The target is the toxin RelE: MREISVNPAFLRDVKRLKQKHYDMGLLVEVQAVLRRNDRTLLAGRYRDHQLKGNLRGFRELHIQGDWLLVYRVEGEHVTLARTGTHDGLL

The starting nanobody, numbered sequentially along its chain: QLQLVESGGGLVQAGGSMRLSCAASGTYDIYAMGWHRQAPGKQRELVAKISDGKTYYDDSVKGRFTISRDNTKNTVYLQMNSLKVEDTAVYYCAAIIPSLDWKPYWGQGTQVTVSS

The two are predicted to dock like this:
Amino acid sequence: MREISVNPAFLRDVKRLKQKHYDMGLLVEVQAVLRRNDRTLLAGRYRDHQLKGNLRGFRELHIQGDWLLVYRVEGEHVTLARTGTHDGLL
Amino acid sequence: QLQLVESGGGLVQAGGSMRLSCAASGTYDIYAMGWHRQAPGKQRELVAKISDGKTYYDDSVKGRFTISRDNTKNTVYLQMNSLKVEDTAVYYCAAIIPSLDWKPYWGQGTQVTVSS
């Protein structure tokens, strides 16, 4: 199983999403999927994809609707970078 | 050092068009770029952003404003058509850079004034 860590920007995003009453259970669920590296579920349900160009070390997936999760993969280590809707990720 | 340089603001009559530009200095990899605006006495609000080829627009500008990005110049543009007096504001460029802790970086702003 891969190890997951978070950065400060991700924690600020989660605080914002909690205040907006987003379903944190969905976030817990996707972290479990990332931890076990379930590639079929990531590619299918989560529409996981690599970011373009020099950001190829990052991946982006869709938790639900326009709710995104941006994360970095370095070997067996996953760092959660940002999460939120399009209007919250700038 | 990262610097965001806005240009293209000024005075325009209602119904007119204007194009704003914002160039990011350096060789940073940019996750997202966008435009916010602040009218006198109002809070700063997101106008448009572009990230990984995807765009977002505030409802008040949809169909009138177009954001685009030239990755070869690290430059974002805001094409503003059918301008209204309500669009009068200082427009700020913003960028999100992963290597700089994902913190928003802001330009100094450019004034857009729409007269009737």

All the structures and outcomes here are computed predictions, and none has been tested by experiment.

## Asp29Asn + Trp102Phe

We begin with Asp29Asn + Trp102Phe, which is predicted to destabilize the complex. In the starting binder, Asp29 of CDR1 hydrogen-bonds to the target's Asn54, while Trp102 of CDR3 lies against RelE's Phe58, Val70, Ala81 and Arg82. The mutant removes a charge and shrinks a ring, but it has no reliable bound position, and we cannot divide the blame. The starting design remains the incumbent, our best so far.

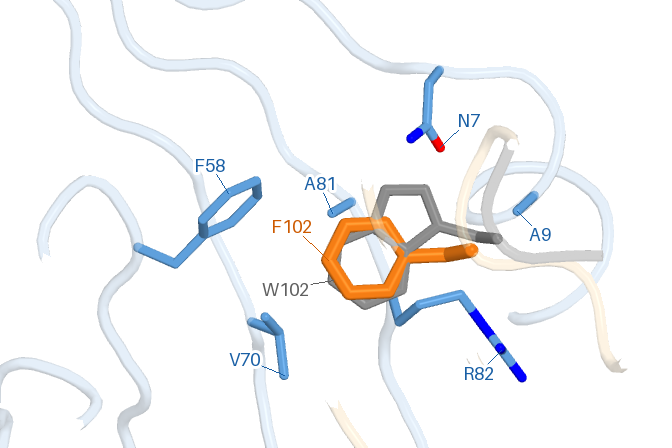
Trp102Phe near RelE's Phe58, Val70 and Arg82, with the old side chain gray, the new one orange and target residues blue. The close-ups each come from a single predicted structure, whose polar contacts are dashed; the discussion ignores those that don't recur across predictions.

## Tyr31Lys + Asp52Trp

Next comes Tyr31Lys + Asp52Trp, and the predicted destabilization is large. The binder's Tyr31, in CDR1, touches RelE's Leu51 and Val70 and hydrogen-bonds to its Glu60. Asp52, in CDR2, sits near that same glutamate, so replacing it might relieve some repulsion. Any relief is presumably outweighed by the lost tyrosine or the added bulk, though the mutant's placement is too uncertain to tell.

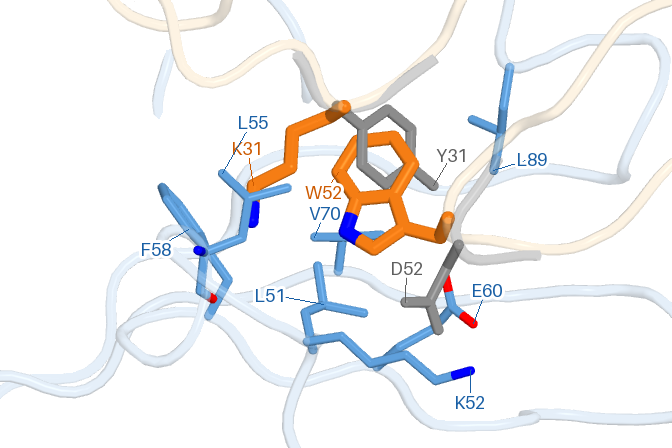
Tyr31Lys + Asp52Trp overlaid on the incumbent's pose, near RelE's Leu51, Glu60 and Val70.

## Lys54Asn + Tyr56Asn

Within CDR2, Lys54Asn + Tyr56Asn is predicted to make the complex less stable. The binder's Lys54 forms a salt bridge with RelE's Glu60, and its Tyr56 rests on RelE's Asp87. Short, neutral asparagine supplies neither a charge nor an aromatic face. Either loss could explain why no convincing bound arrangement emerges.

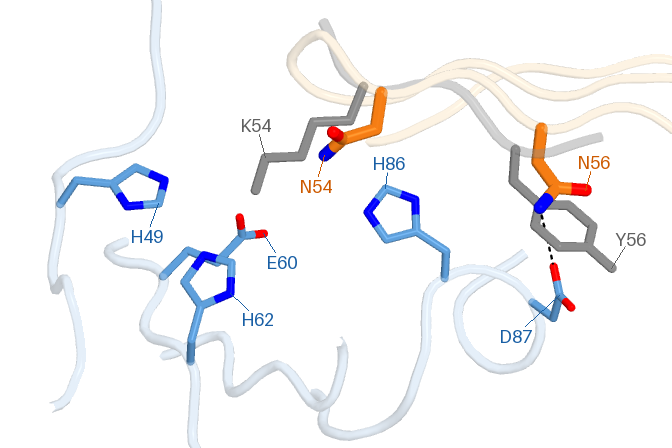
Lys54Asn + Tyr56Asn beside the target's Glu60, His86 and Asp87.

## Asp101Leu + Trp102Gly

In CDR3, Asp101Leu + Trp102Gly is predicted to destabilize the complex severely. The binder's Asp101 only grazes RelE's Ala9, whereas glycine at 102 deletes the whole ring system that covers RelE's Phe58 and Val70. That missing nonpolar surface is the natural suspect, but the substitutions arrive together and the mutant cannot be placed reliably.

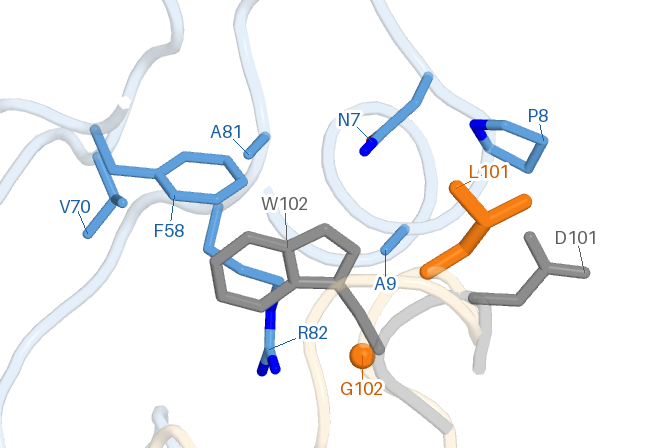
Asp101Leu + Trp102Gly superimposed on the incumbent's pose, with RelE's Ala9, Phe58 and Val70.

## Asp29Glu

Now take Asp29Glu alone: the prediction is a less stable complex. The binder's aspartate fits against RelE's Asn54 and Leu55, hydrogen-bonding to the former. Glutamate keeps the charge and reaches one carbon farther. Its contacts are uncertain, but the result suggests that length matters at this spot in CDR1.

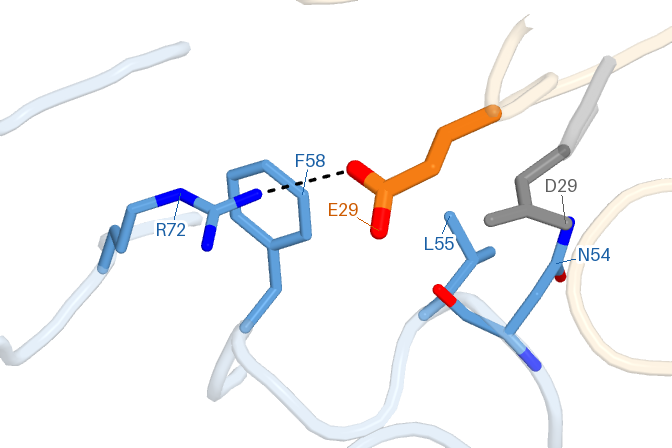
Asp29Glu next to the target's Asn54 and Leu55.

## Ile96Thr

Ile96Thr, in CDR3, leaves predicted stability essentially unchanged. Isoleucine leans on Leu90, the last residue of the target, while the smaller, more polar threonine merely brushes RelE's Arg82. Apparently the isoleucine's packing can be given up at little net cost. We keep the incumbent.

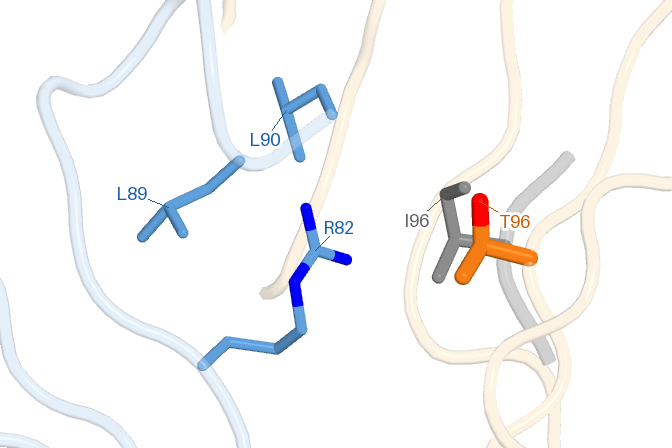
Ile96Thr among RelE's Arg82, Leu89 and Leu90.

## Trp102Phe

By itself, Trp102Phe is predicted to destabilize the complex. Phenylalanine is still aromatic, but it probably cannot span RelE's Phe58, Val70, Ala81 and Arg82 as tryptophan does. We have no trustworthy geometry to confirm that, yet we do learn that this substitution is costly even without Asp29Asn.

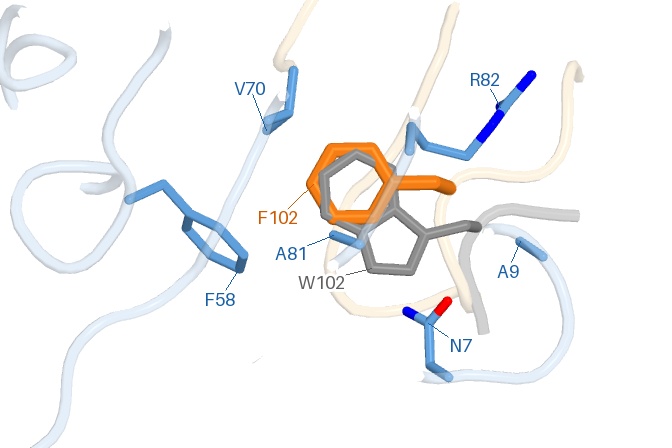
Trp102Phe facing the target's Phe58, Val70, Ala81 and Arg82.

## Lys49Met + Ile96Asn

Lys49Met + Ile96Asn is predicted to stabilize the complex, and this mutant becomes the incumbent. In CDR2, Met49 gives up lysine's hydrogen bond to the backbone of RelE's His86 but still nestles against that residue and Leu90, perhaps avoiding the cost of burying a charge. The binder's Asn96 trades contact with Leu90 for a hydrogen bond to the backbone of RelE's Leu89.

The surroundings adjust too. The binder's Leu46 and Tyr56 now meet His86, with Tyr56 leaving RelE's Asp87. Its Lys54 gains a hydrogen bond to RelE's His49, and its Asp52 is no longer close to RelE's Glu60. This comparison cannot credit either substitution alone, and both carry forward.

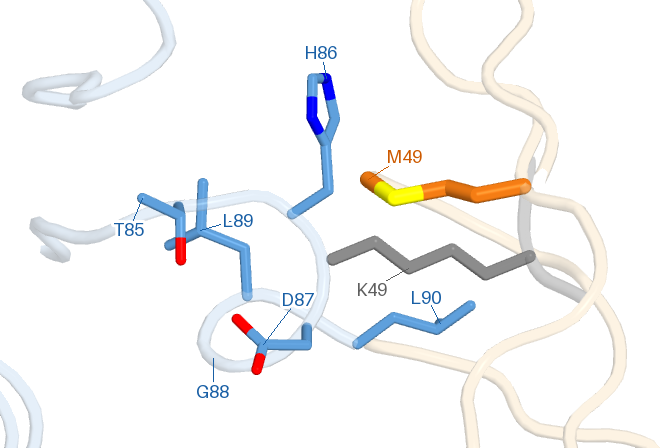
Lys49Met alongside RelE's His86, Asp87 and Leu90.

## Asp101Gly

Adding Asp101Gly makes no appreciable difference to predicted stability. In the incumbent, this CDR3 aspartate has no persistent partner on the target, and glycine only skims RelE's Ala9 and Arg12. The side chain seems to contribute little, and the substitution is not kept.

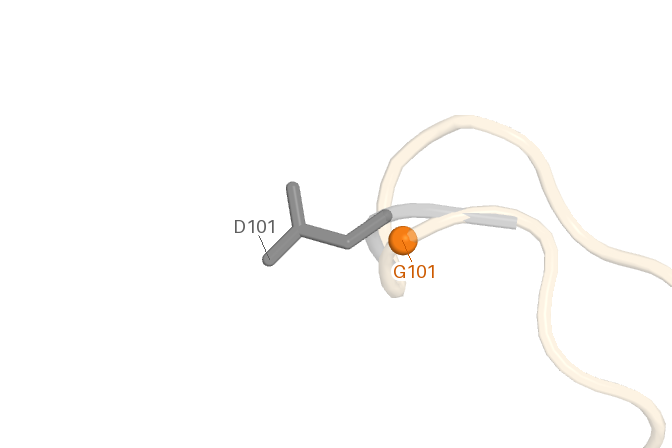
Asp101Gly, with no target residue near enough to be drawn.

## Met33Asn + Pro98Tyr

With Met33Asn + Pro98Tyr, the complex is predicted to be far less stable. Met33, in CDR1, has only glancing contact with RelE's Leu90, while Pro98, in CDR3, sits against RelE's Leu55 and Phe58. Tyrosine could crowd that patch, and asparagine could disturb the binder's own packing. Without a dependable pose, both remain possibilities.

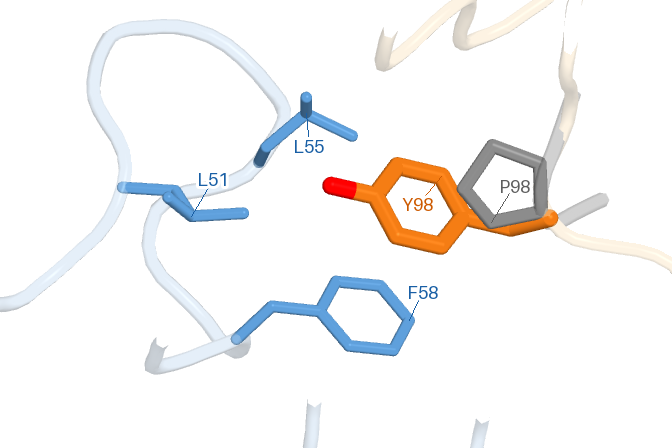
Pro98Tyr laid over the incumbent's pose, near RelE's Leu51, Leu55 and Phe58.

## Pro98Ser

Pro98Ser alone is predicted to destabilize the complex sharply. Serine is small, so crowding is an unlikely reason for this mutant's failure to settle on the target. An explanation that fits both serine and tyrosine is that proline holds CDR3 in shape while offering a compact nonpolar ring to RelE's Leu55 and Phe58.

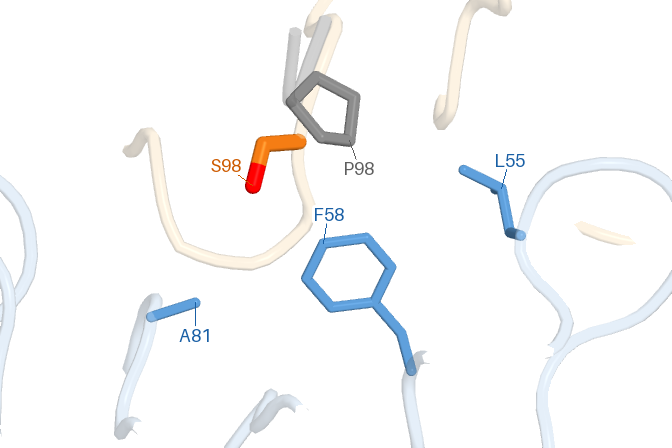
Pro98Ser placed on the incumbent's pose, beside RelE's Leu55, Phe58 and Ala81.

## Tyr31Arg

Back in CDR1, Tyr31Arg brings a large predicted loss of stability. You might expect arginine to pair with RelE's Glu60, but no credible pose appears. The incumbent's tyrosine already hydrogen-bonds to that glutamate while its ring lies among RelE's Leu51, Leu55 and Val70. A flexible, charged side chain probably suits those greasy neighbours poorly.

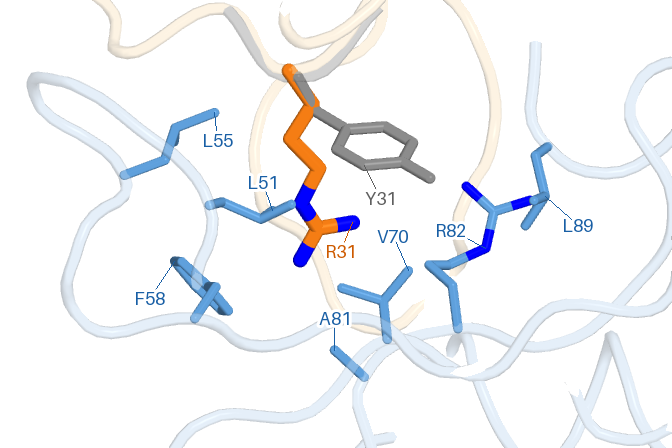
Tyr31Arg overlaid on the incumbent's pose, among RelE's Leu51, Leu55 and Val70.

## Tyr31Asp + Ala94Met

The pair Tyr31Asp + Ala94Met is predicted to destabilize the complex greatly. Aspartate removes the ring and would bring negative charge toward RelE's Glu60. In CDR3, methionine adds bulk where Ala94 meets RelE's Leu90. The new contacts are unresolved and either substitution could be responsible, though every mutant with a charge at binder position 31 has fared badly.

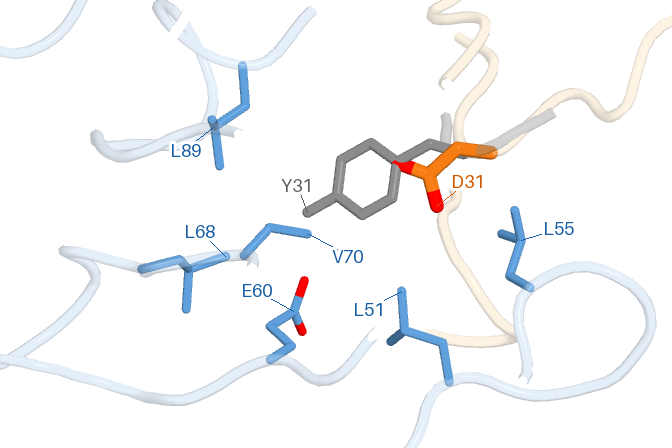
Tyr31Asp superimposed on the incumbent's pose, near RelE's Leu51, Glu60 and Val70.

## Asn96Thr

Asn96Thr is predicted to stabilize the complex substantially, giving us a new incumbent with Met49 and Thr96. Both asparagine and threonine hydrogen-bond to the backbone of RelE's Leu89, so the contacts do not explain the size of the gain.

Recall that threonine here made no real difference when the binder still had Lys49, and did not form this bond. That earlier mutant differs from this one only at position 49, which suggests that threonine's benefit depends on the methionine.

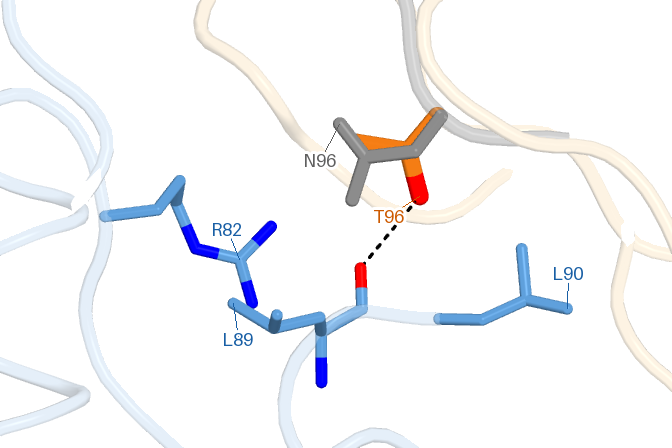
Asn96Thr beside the target's Arg82, Leu89 and Leu90.

## Trp102Phe + Lys103Asp

For Trp102Phe + Lys103Asp, both in CDR3, the prediction is strong destabilization. There are new polar contacts: the binder's Asp103 forms a salt bridge with RelE's Arg12, where lysine had no lasting partner, and the Phe102 backbone hydrogen-bonds to RelE's Arg82. But the smaller ring loses RelE's Ala9 and Val70, and the binder's Lys54 loses its salt bridge to Glu60. The losses appear to outweigh the gains.

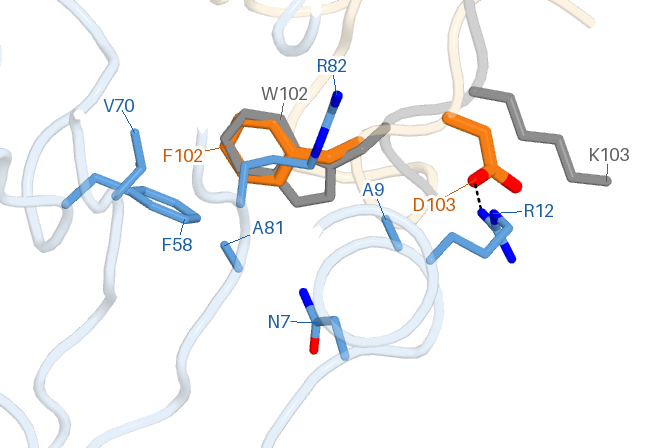
Trp102Phe + Lys103Asp with RelE's Ala9, Arg12, Val70 and Arg82.

## Ile30Met + Tyr56Asn

Predicted stability falls steeply with Ile30Met + Tyr56Asn. Binder position 30, in CDR1, still just brushes RelE's Leu55, and position 56 still touches RelE's His86, so the local contacts explain little. Farther away, the binder's Lys54 loses its hydrogen bond to RelE's His49, and its Trp102 loses contact with RelE's Ala9. The pair may shift how the whole nanobody sits.

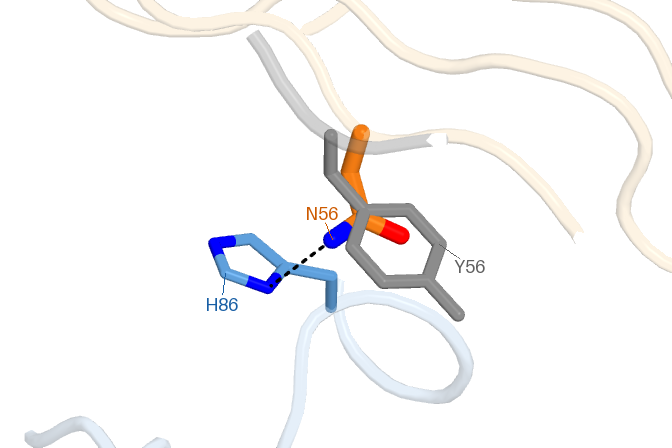
Tyr56Asn against the target's His86.

## Ala94Trp

Ala94Trp is predicted to destabilize the complex heavily. Alanine's methyl group already reaches RelE's Leu90, so there is probably no room for tryptophan. The mutant finds no well-defined position on the target, and crowding would also fit the earlier result involving Ala94Met.

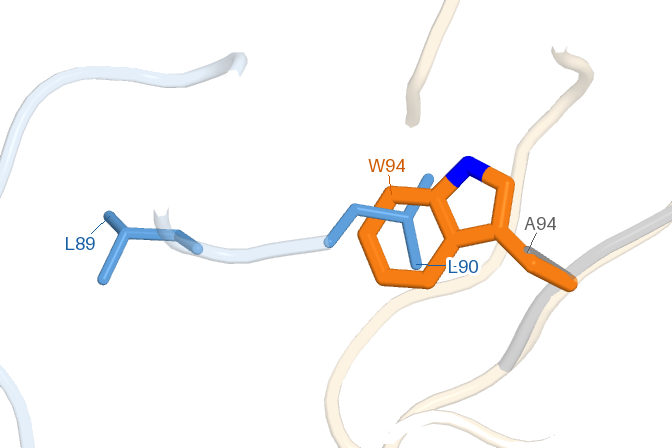
Ala94Trp laid over the incumbent's pose, next to RelE's Leu89 and Leu90.

## What RelE wants from a binder

The best design overall is the starting nanobody with Lys49Met + Ile96Thr: QLQLVESGGGLVQAGGSMRLSCAASGTYDIYAMGWHRQAPGKQRELVAMISDGKTYYDDSVKGRFTISRDNTKNTVYLQMNSLKVEDTAVYYCAATIPSLDWKPYWGQGTQVTVSS

Its complex is predicted to be far more stable than the starting one, and the modelled interface carries moderate confidence.

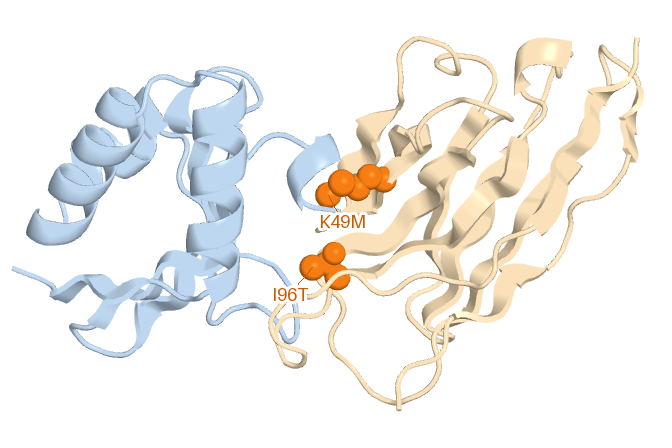
The final complex, with RelE pale blue, the binder pale orange and the Lys49Met + Ile96Thr side chains as orange spheres.

The predictions favor a binder that covers RelE's nonpolar surface with well-fitted rings: Trp102 over Phe58 and Val70, Pro98 against Leu55 and Phe58, and Tyr31 on Leu51 and Val70 with a hydrogen bond to Glu60. Around these, they favor a short Asp29 beside RelE's Asn54 and, on the evidence of paired substitutions only, a positive Lys54 and an aromatic Tyr56.

At the target's C-terminal end, they favor a combination on the binder: uncharged Met49 against His86 and Leu90, a small Ala94, and a compact, polar Thr96 bonded to the Leu89 backbone. They argue against charge at binder position 31, bulk at 94, replacing Pro98 or shrinking Trp102, even in a mutant that gains a salt bridge nearby.